The site on the bacterial flagellar secretion chaperone FliS posed a problem of mixed chemistry: aromatic and aliphatic side chains lay among acidic and basic ones on a helical surface. A binder had to cover the oily parts without stranding a charge. All structures, and every gain, loss or tie described here, were computed rather than measured.

Target sequence: MYKKNAHELYKNVQITTTDKGRLLLMMYEGAIKFLRQAKSGLESNDIPKFCRFLSKAQAIIAELMNTLDFEKGGKIARDLDRLYDFMLFYLTEANLQRDAEKVQKVIELIDTIYSAYKEIIENQKESTKAVEEDKEDSSSEEKPSGRIEISL

Starting minibinder, 79 residues: MEEEILKELEEAKDELMSAIENGGSSPDELMDLFIKALKLLVKLVKKSPDGDSEIVQKGFDAFSEMLDLVYEIYRKKSQ

Structure prediction before any mutation:
């Protein structure tokens, strides 16, 4: 099989379905946001807020588990499934113990995975943007179209 | 370098196993080692996005072993 450099493999695997990748990032962002609001609820002794937002975060994590593709993902998908299930277990413990530090640990886990996917997408955009910025560096020399108007 | 990242990940696995064998590790210490290992795995994958790399595969194997250990400990303690 053809071996390609990292950039070509990245392009070929990078989100043949852009909508699916964008949805994934939004789910991670939502889970992190809800966990931060749940933690805020504990810190302010607002138990209804804590319970509501913890439940919303757990629902997102459960949905992430349900969207795994075990046929294409193989061992990685099985490991992610276990990791998400562990997060749900750990959040249940945080709920029973009213433990804000446990909530924070799950935020760290999700943020680590999220940052990997976001960085992959941003590296692709930076590569494209760097090419555009080289072109844009000469754009300050681009005069208003007064000459073009005169010509035509 | 990929080989250094893999070595650090395998060292984190060995540290986790040693902590479990010593029997005195707090749940938070095991979680911290696990988070460290996940960060190393993500770093390894970013440096070698080719999923066929032997170094990347060894990284996933080491992380998978750590995940199994942590998962079983937390699930068993909930009995």
């Amino acid at each position: 099989m053809y071996k390609k450099n990292a950039h070509e493999l990245y392009k070929n695997v990078q989100i043949t379905t852009t909508d699916k990748g964008r949805l994934l990032l939004m789910m991670y962002e939502g889970a992190i946001k809800f966990l931060r609001q749940a933690k805020s609820g504990l810190e302010s002794n607002d138990i209804p807020k804590f319970c509501r937002f913890l439940s919303k975060a757990q629902a997102i994590i459960a949905e992430l588990m349900n969207t795994l593709d075990f046929e294409k993902g193989g061992k990685i998908a099985r490991d992610l499934d276990r990791l998400y299930d562990f997060m749900l277990f750990y959040l249940t413990e945080a709920n029973l113990q009213r433990d804000a530090e446990k909530v924070q640990k799950v935020i760290e886990l999700i943020d680590t995975i999220y940052s990997a996917y976001k960085e992959i997408i941003e590296n692709q955009k930076e590569s494209t943007k760097a090419v555009e910025e080289d072109k844009e560096d000469s754009s300050s020399e681009e005069k208003p179209s007064g000459r073009i108007e005169i010509s035509l | 370098m990929e080989e250094e990242i893999l070595k650090e990940l395998e060292e984190a696995k060995d540290e986790l196993m040693s902590a479990i064998e010593n029997g005195g590790s707090s749940p938070d210490e095991l979680m911290d080692l696990f988070i460290k290992a996940l960060k190393l795995l993500v770093k390894l994958v970013k440096k070698s996005p080719d999923g066929d790399s032997e170094i990347v595969q060894k990284g996933f194997d080491a992380f998978s072993e750590m995940l199994d250990l942590v998962y079983e400990i937390y699930r068993k303690k909930s009995q």

The binder met the target with its second and third helices. Each trial applied one or more swaps to the running best, initially this starting design.

Trial 1 made the swaps F34W+Y71R. Binder Phe34 had rested on target Leu83, Phe86 and Leu109, while binder Tyr71 had touched Phe86 and hydrogen-bonded to Asp85. The design came out far behind in the prediction. It could not be placed reliably on the target, so neither new side chain could be assessed.

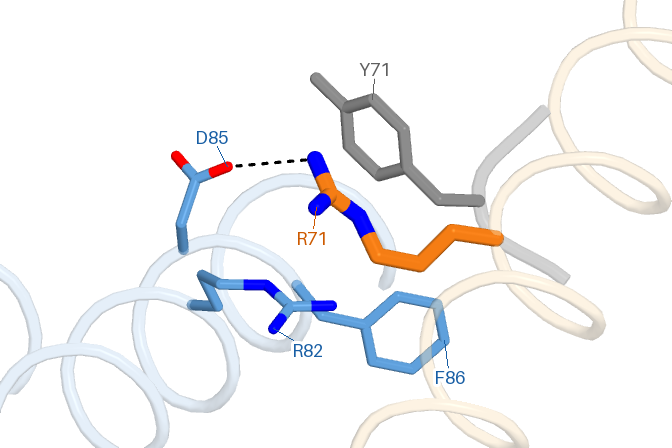
Y71R near target Arg82, Asp85 and Phe86, with the old side chain gray, the new one orange and target residues blue. The close-ups each come from a single predicted structure, whose polar contacts are dashed; a bond that most other predictions lack is treated as absent in the text.

Trial 2 tested K46L, where the binder's lysine had formed a salt bridge with target Glu119. The modelled interface improved greatly, making this the running best. Leucine lay against Glu119 without the charge pairing, and binder Phe34 lost contact with Phe86. With target Ala116 and Ile120 nearby, a nonpolar side chain probably suited this spot better than an exposed salt bridge, which competes with water.

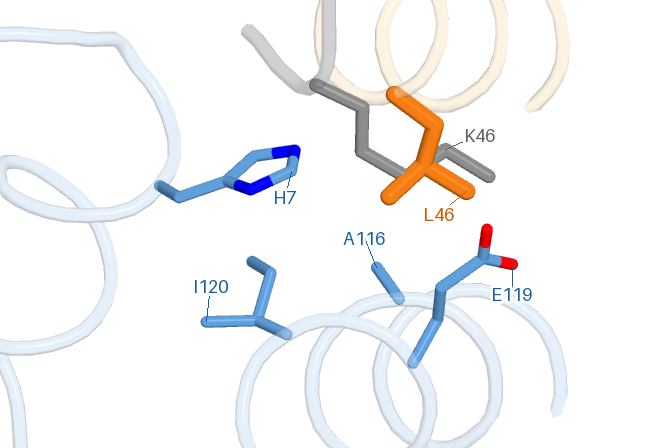
K46L with target His7, Ala116, Glu119 and Ile120.

Trial 3 combined L38M+D50K. Binder Leu38 had sat against target Leu109, Thr112 and Ile113, and Asp50, in a binder loop, had grazed Asn5. The result was a predicted loss. Methionine traded Leu109 for Leu83, while lysine still only grazed Asn5. Branched leucine may have fitted better than flexible methionine, though the charge reversal could also have mattered.

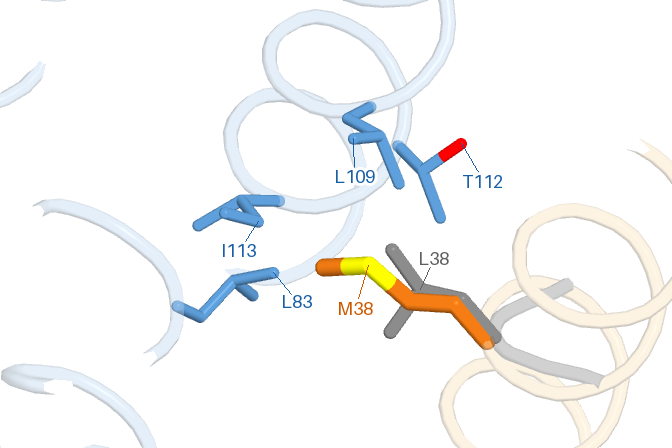
L38M among target Leu83, Leu109, Thr112 and Ile113.

In trial 4, D52R+L67E replaced a binder loop aspartate with no lasting contact and a leucine that had touched target Asp79, Arg82 and Leu83. The pair was predicted to destabilize the complex severely, and no dependable binding mode emerged. A carboxylate beside oily Leu83 and acidic Asp79 was a plausible cause.

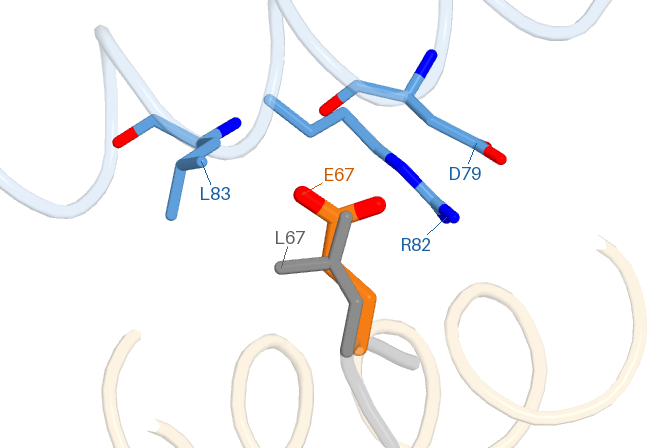
L67E beside target Asp79, Arg82 and Leu83.

Trial 5 introduced D52N+Y74I. Binder Asp52 had no regular partner, whereas Tyr74 had lain across target Phe86, Phe89 and Tyr90. This design came out ahead in the prediction, and both swaps were kept. Isoleucine reached the same aromatic residues and asparagine stayed free. A compact aliphatic group evidently could serve here, but the contacts did not explain the gain.

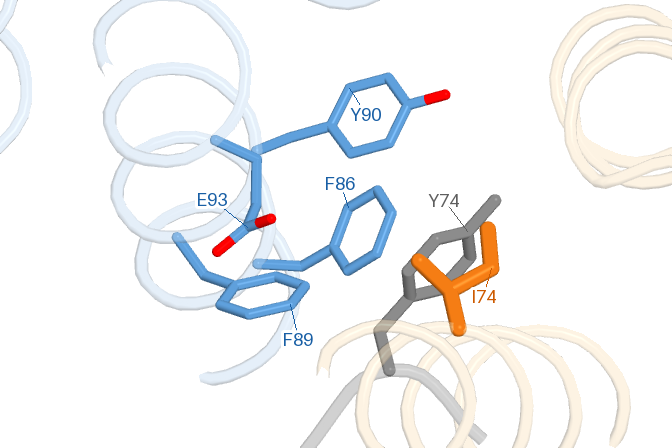
Y74I with target Phe86, Phe89, Tyr90 and Glu93.

Trial 6 paired F63Y+Y71F. Binder Phe63 had brushed target Leu83, and Tyr71 had spanned Arg82, Asp85, Phe86 and Phe89. The modelled interface deteriorated sharply, leaving the binder's placement uncertain. One swap removed the hydroxyl that bonded to Asp85 and the other added one near a nonpolar residue, and either might have been costly.

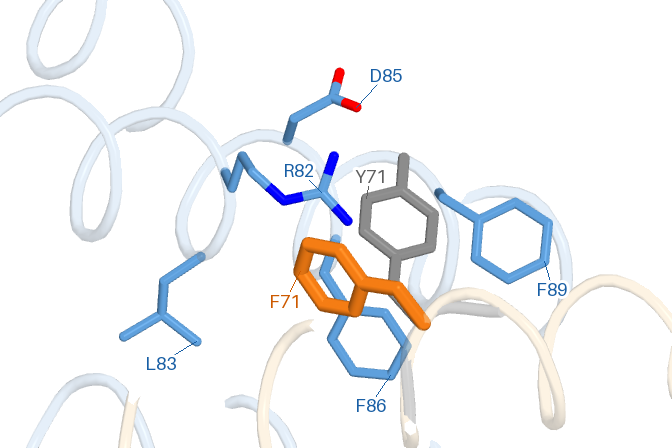
Y71F, laid onto the earlier pose, with target Arg82, Asp85, Phe86 and Phe89.

Trial 7 brought V42T+G51I+S64R. On the binder, Val42 had touched target Thr112 and Ala116, Gly51 had skimmed Asn5, and Ser64 had hydrogen-bonded to Lys75 and Asp79. A predicted gain made this the running best. The binder shifted, losing its contacts with target Tyr10. Threonine kept only Ala116, isoleucine grazed Ile76, and arginine formed a salt bridge with Asp79. That bridge may have outweighed the repulsion from nearby Lys75, although no swap was isolated.

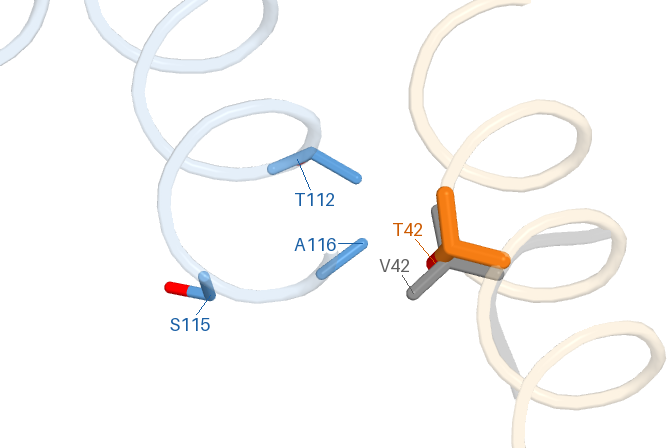
V42T near target Thr112, Ser115 and Ala116.

Trial 8 applied I35M+V45T+L67I. Binder Ile35 had contacted target Lys105, Glu108 and Leu109, Leu67 had contacted Arg82, Leu83 and Phe86, and Val45 had no consistent partner. The predicted loss was large, with no trustworthy arrangement of the chains. Both interface swaps preserved nonpolar character, so side-chain shape may have mattered.

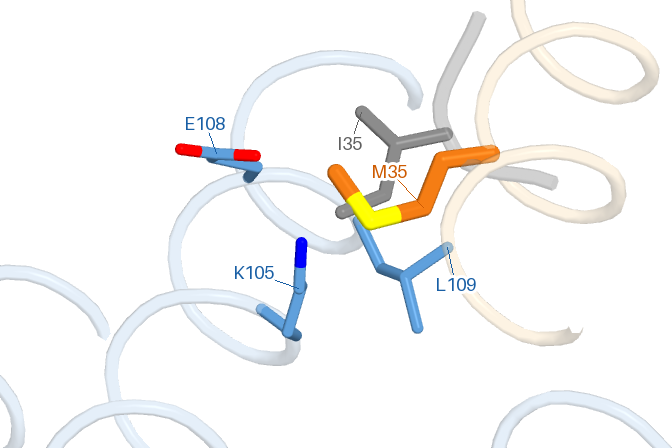
I35M with target Lys105, Glu108 and Leu109.

In trial 9, I51S+R75I altered the binder isoleucine that had grazed target Ile76 and the arginine that had leaned on Phe89. The variant fell far behind in the prediction. The binder moved, neither new residue held a contact, and binder Leu38 and Tyr71 left Ile113 and Phe89, respectively. The shorter side chains may have anchored the edges less well.

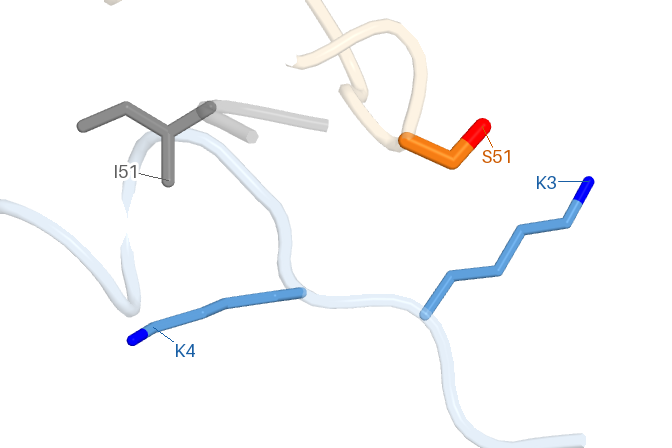
I51S near target Lys3 and Lys4, with the old binder laid onto the new pose.

Trial 10 tested D28N+F34Y. Binder Asp28 had touched target Lys105 close to the like-charged Glu101, and Phe34 had lain on Leu83, Phe86 and Leu109. The swaps were predicted to destabilize the complex. Asparagine removed the repulsion and tyrosine kept the ring's partners, but binder Phe63 left Leu83 and Leu67 left Phe86. The added hydroxyl may have disturbed this oily cluster.

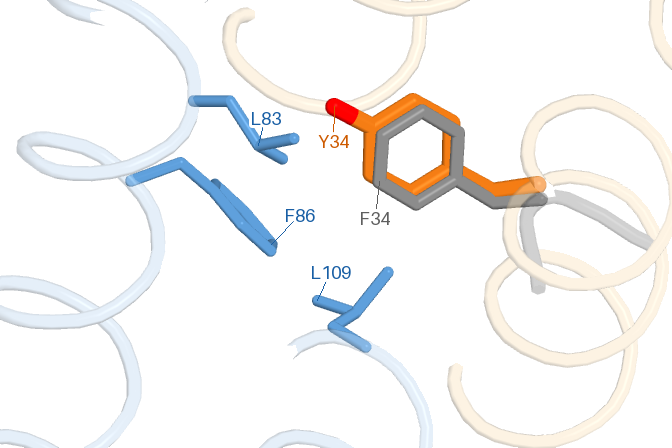
F34Y against target Leu83, Phe86 and Leu109.

Trial 11 made the single swap V45I, at a binder position with no persistent target contact. The prediction was essentially unchanged, and the running best stood. Although the binder shifted, isoleucine found no partner either, which probably made its extra carbon irrelevant.

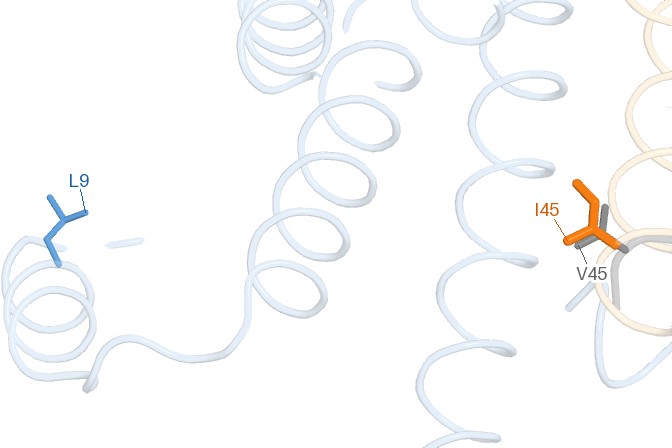
V45I near target Leu9.

Trial 12 joined I35V+R75E. Binder Ile35 had covered target Lys105, Glu108 and Leu109, and Arg75 had rested on Phe89. A steep predicted loss followed, without a credible docked structure. Valine offered less surface, and glutamate put a negative charge near an aromatic ring and target Asp85, so both were suspects.

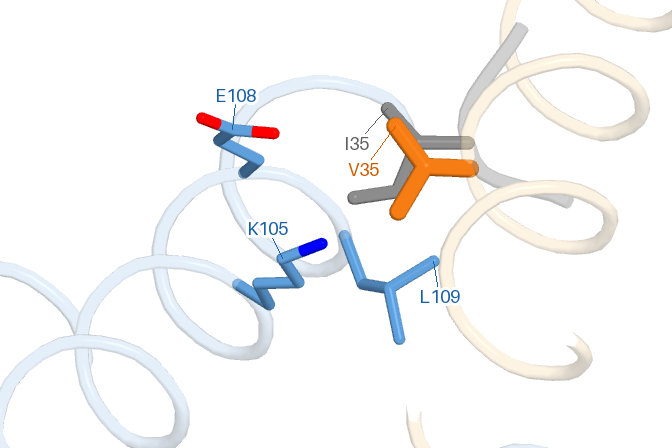
I35V with target Lys105, Glu108 and Leu109.

Trial 13 comprised T42D+R64K+R75E. Binder Thr42 had touched target Ala116, Arg64 had paired with Asp79, and Arg75 had met Phe89. The modelled interface deteriorated badly, and the binder's position was unresolved. Aspartate facing nonpolar Ala116 may have hurt, as may the repeated R75E, while lysine's effect could not be separated.

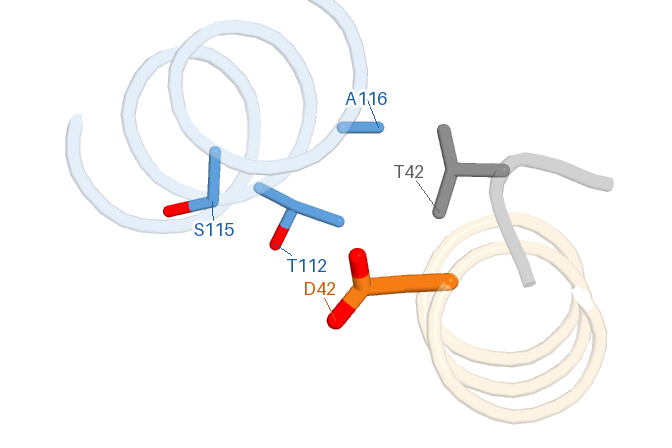
T42D near target Thr112, Ser115 and Ala116.

In trial 14, N52D+L67F changed the binder's unengaged loop asparagine and the leucine lying on target Arg82, Leu83 and Phe86. The design came out level in the prediction and was not kept. Phenylalanine retained those partners, and aspartate grazed Lys4. The shifted binder picked up target Lys3, Lys4 and Ala6, while its Phe34, Leu38 and Phe63 lost nonpolar contacts, so the changes may have cancelled.

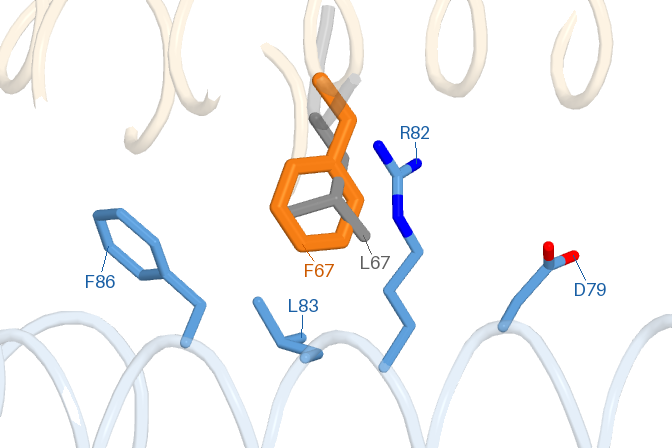
L67F with target Asp79, Arg82, Leu83 and Phe86.

Trial 15 used F34W+V45L. Binder Phe34 had nestled among target Leu83, Phe86 and Leu109, while Val45 had been free. This was predicted to destabilize the complex strongly. Tryptophan kept the same partners and leucine reached Leu9, but binder Leu38 left Ile113, and Phe63 and Leu67 left Leu83. The bulky indole probably crowded its neighbors, consistent with trial 1.

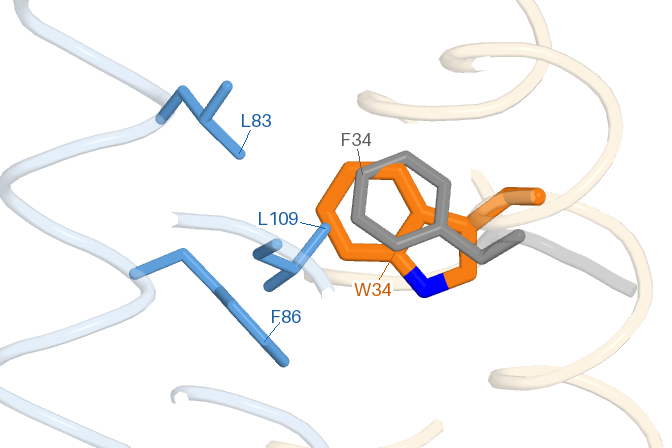
F34W against target Leu83, Phe86 and Leu109.

Trial 16 made F60R+R75L, where binder Phe60 had touched target Ile76 and Arg75 had touched Phe89. The prediction put it far behind. Yet the new arginine kept Ile76, bonded to the backbone of target Lys75 and paired with Asp79, and leucine kept Phe89. The binder shifted and its Leu46 left Glu119. The new polar bonds may not have repaid the cost of placing a charge against isoleucine.

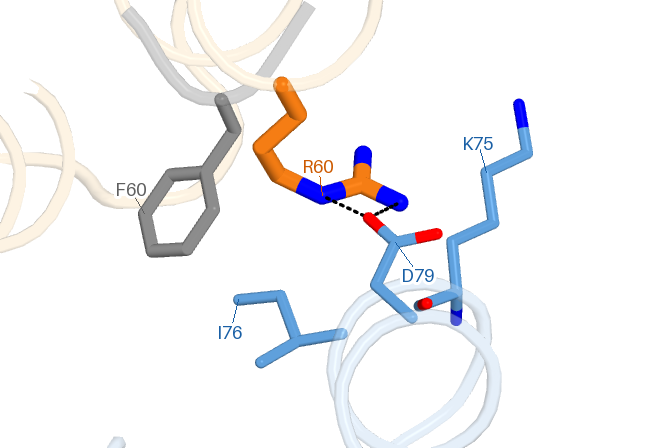
F60R with target Lys75, Ile76 and Asp79.

Trial 17 combined D28L+R64E. Binder Asp28 had lain by target Glu101 and Lys105, and Arg64 by Lys75 and Asp79. The outcome was a large predicted loss. Leucine touched Glu101 and Lys105, while glutamate paired with target Lys75 but faced like-charged Asp79. Binder Asp61 also paired with Lys75, while Leu67 left Leu83 and Tyr71 left Arg82. Repelling Asp79 may have cost more than attracting Lys75 returned.

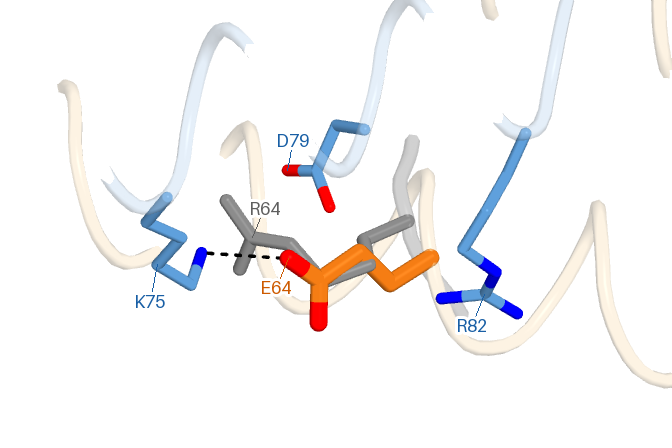
R64E among target Lys75, Asp79 and Arg82.

Trial 18 tried F34L+F60L+Y71R. Binder Phe34 had contacted target Leu83, Phe86 and Leu109, Phe60 had contacted Ile76, and Tyr71 had bonded to Asp85 amid Arg82, Phe86 and Phe89. The modelled interface was neither better nor worse, so the running best remained. In a shifted pose, Leu34 kept only Phe86, Leu60 touched Lys75 and Ile76, and binder Arg64 lost its salt bridge. Arg71 paired with Asp85 and lay on Phe86 and Phe89, perhaps standing in for tyrosine, which pointed toward F34W as the trouble in trial 1.

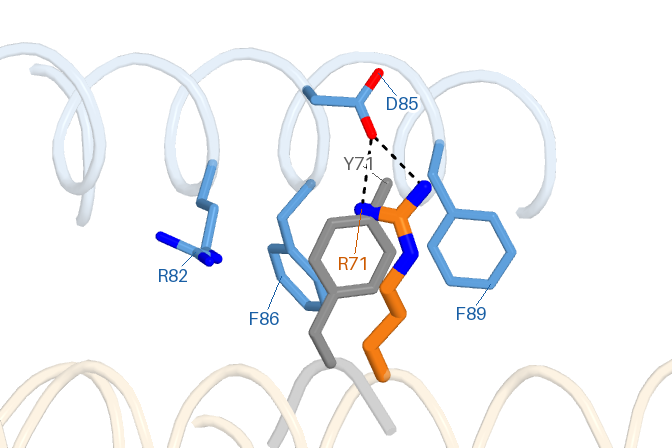
Y71R with target Arg82, Asp85, Phe86 and Phe89.

Trial 19 applied P27V+K39Q+N52E. Binder Pro27 had skimmed target Tyr90, Lys39 had touched Thr112, and Asn52 had been unengaged. The prediction was a tie, and the swaps were dropped. Valine settled on Tyr90, glutamine kept Thr112, and glutamate and the backbone of binder Ile51 engaged Lys4, while binder Arg75 left Phe89. Such peripheral contacts probably counted for little.

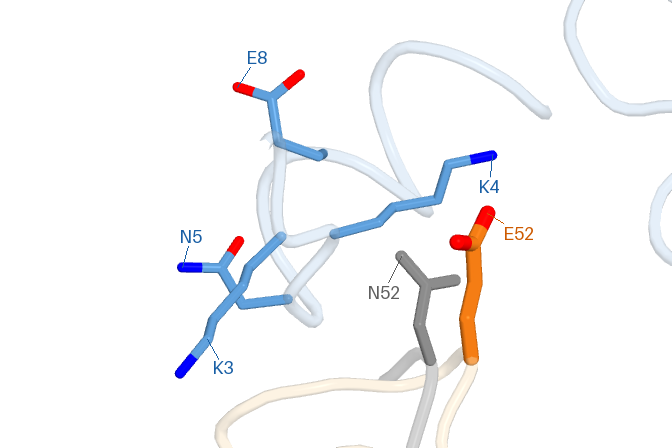
N52E near target Lys3, Lys4, Asn5 and Glu8.

The overall best was the design from trial 7, carrying V42T+K46L+G51I+D52N+S64R+Y74I. It came out far ahead of the start in the prediction, with a confidently modelled interface.

Final sequence: MEEEILKELEEAKDELMSAIENGGSSPDELMDLFIKALKLLTKLVLKSPDINSEIVQKGFDAFREMLDLVYEIIRKKSQ

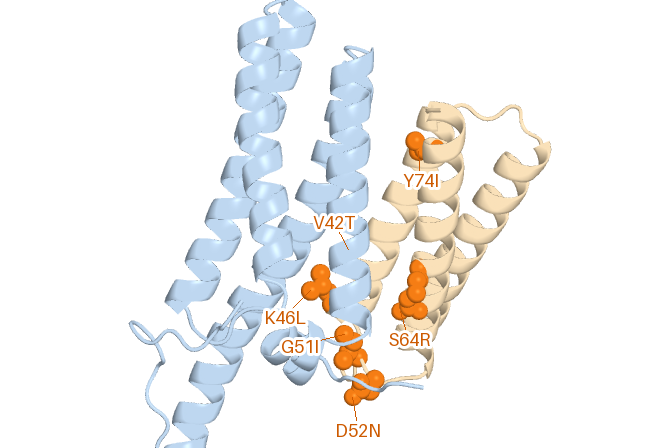
The final complex, with the target pale blue, the binder pale orange and side chains that differ from the start as orange spheres.

The predictions favored a closely fitted nonpolar core, with binder Met31, Phe34, Ile35, Leu38, Phe63, Leu67, Val70 and Ile74 covering target Leu83, Phe86, Phe89, Tyr90, Leu109 and Ile113. Binder Phe60 covered Ile76, and Thr42 touched Ala116. The clearest single preference was leucine over lysine at binder position 46, which ended up against Ala116, Glu119 and Ile120.

Around that core, the favored design paired binder Arg64 with target Asp79, Asp68 with Arg82, and Asp32 with Lys105. Position 71 seemed to need a side chain able both to cover aromatic rings and to bond to Asp85, as tyrosine and arginine did. Arginine was the safest choice at binder position 75, since every design replacing it fell far behind, although its Phe89 contact appeared dispensable.

The predictions argued against rings larger than phenylalanine at binder position 34, reshaping Ile35, acids at 42, 64 or 67, and arginine at 60, though each of these came with other swaps. Extra contacts with the target's N-terminal segment brought no predicted gain.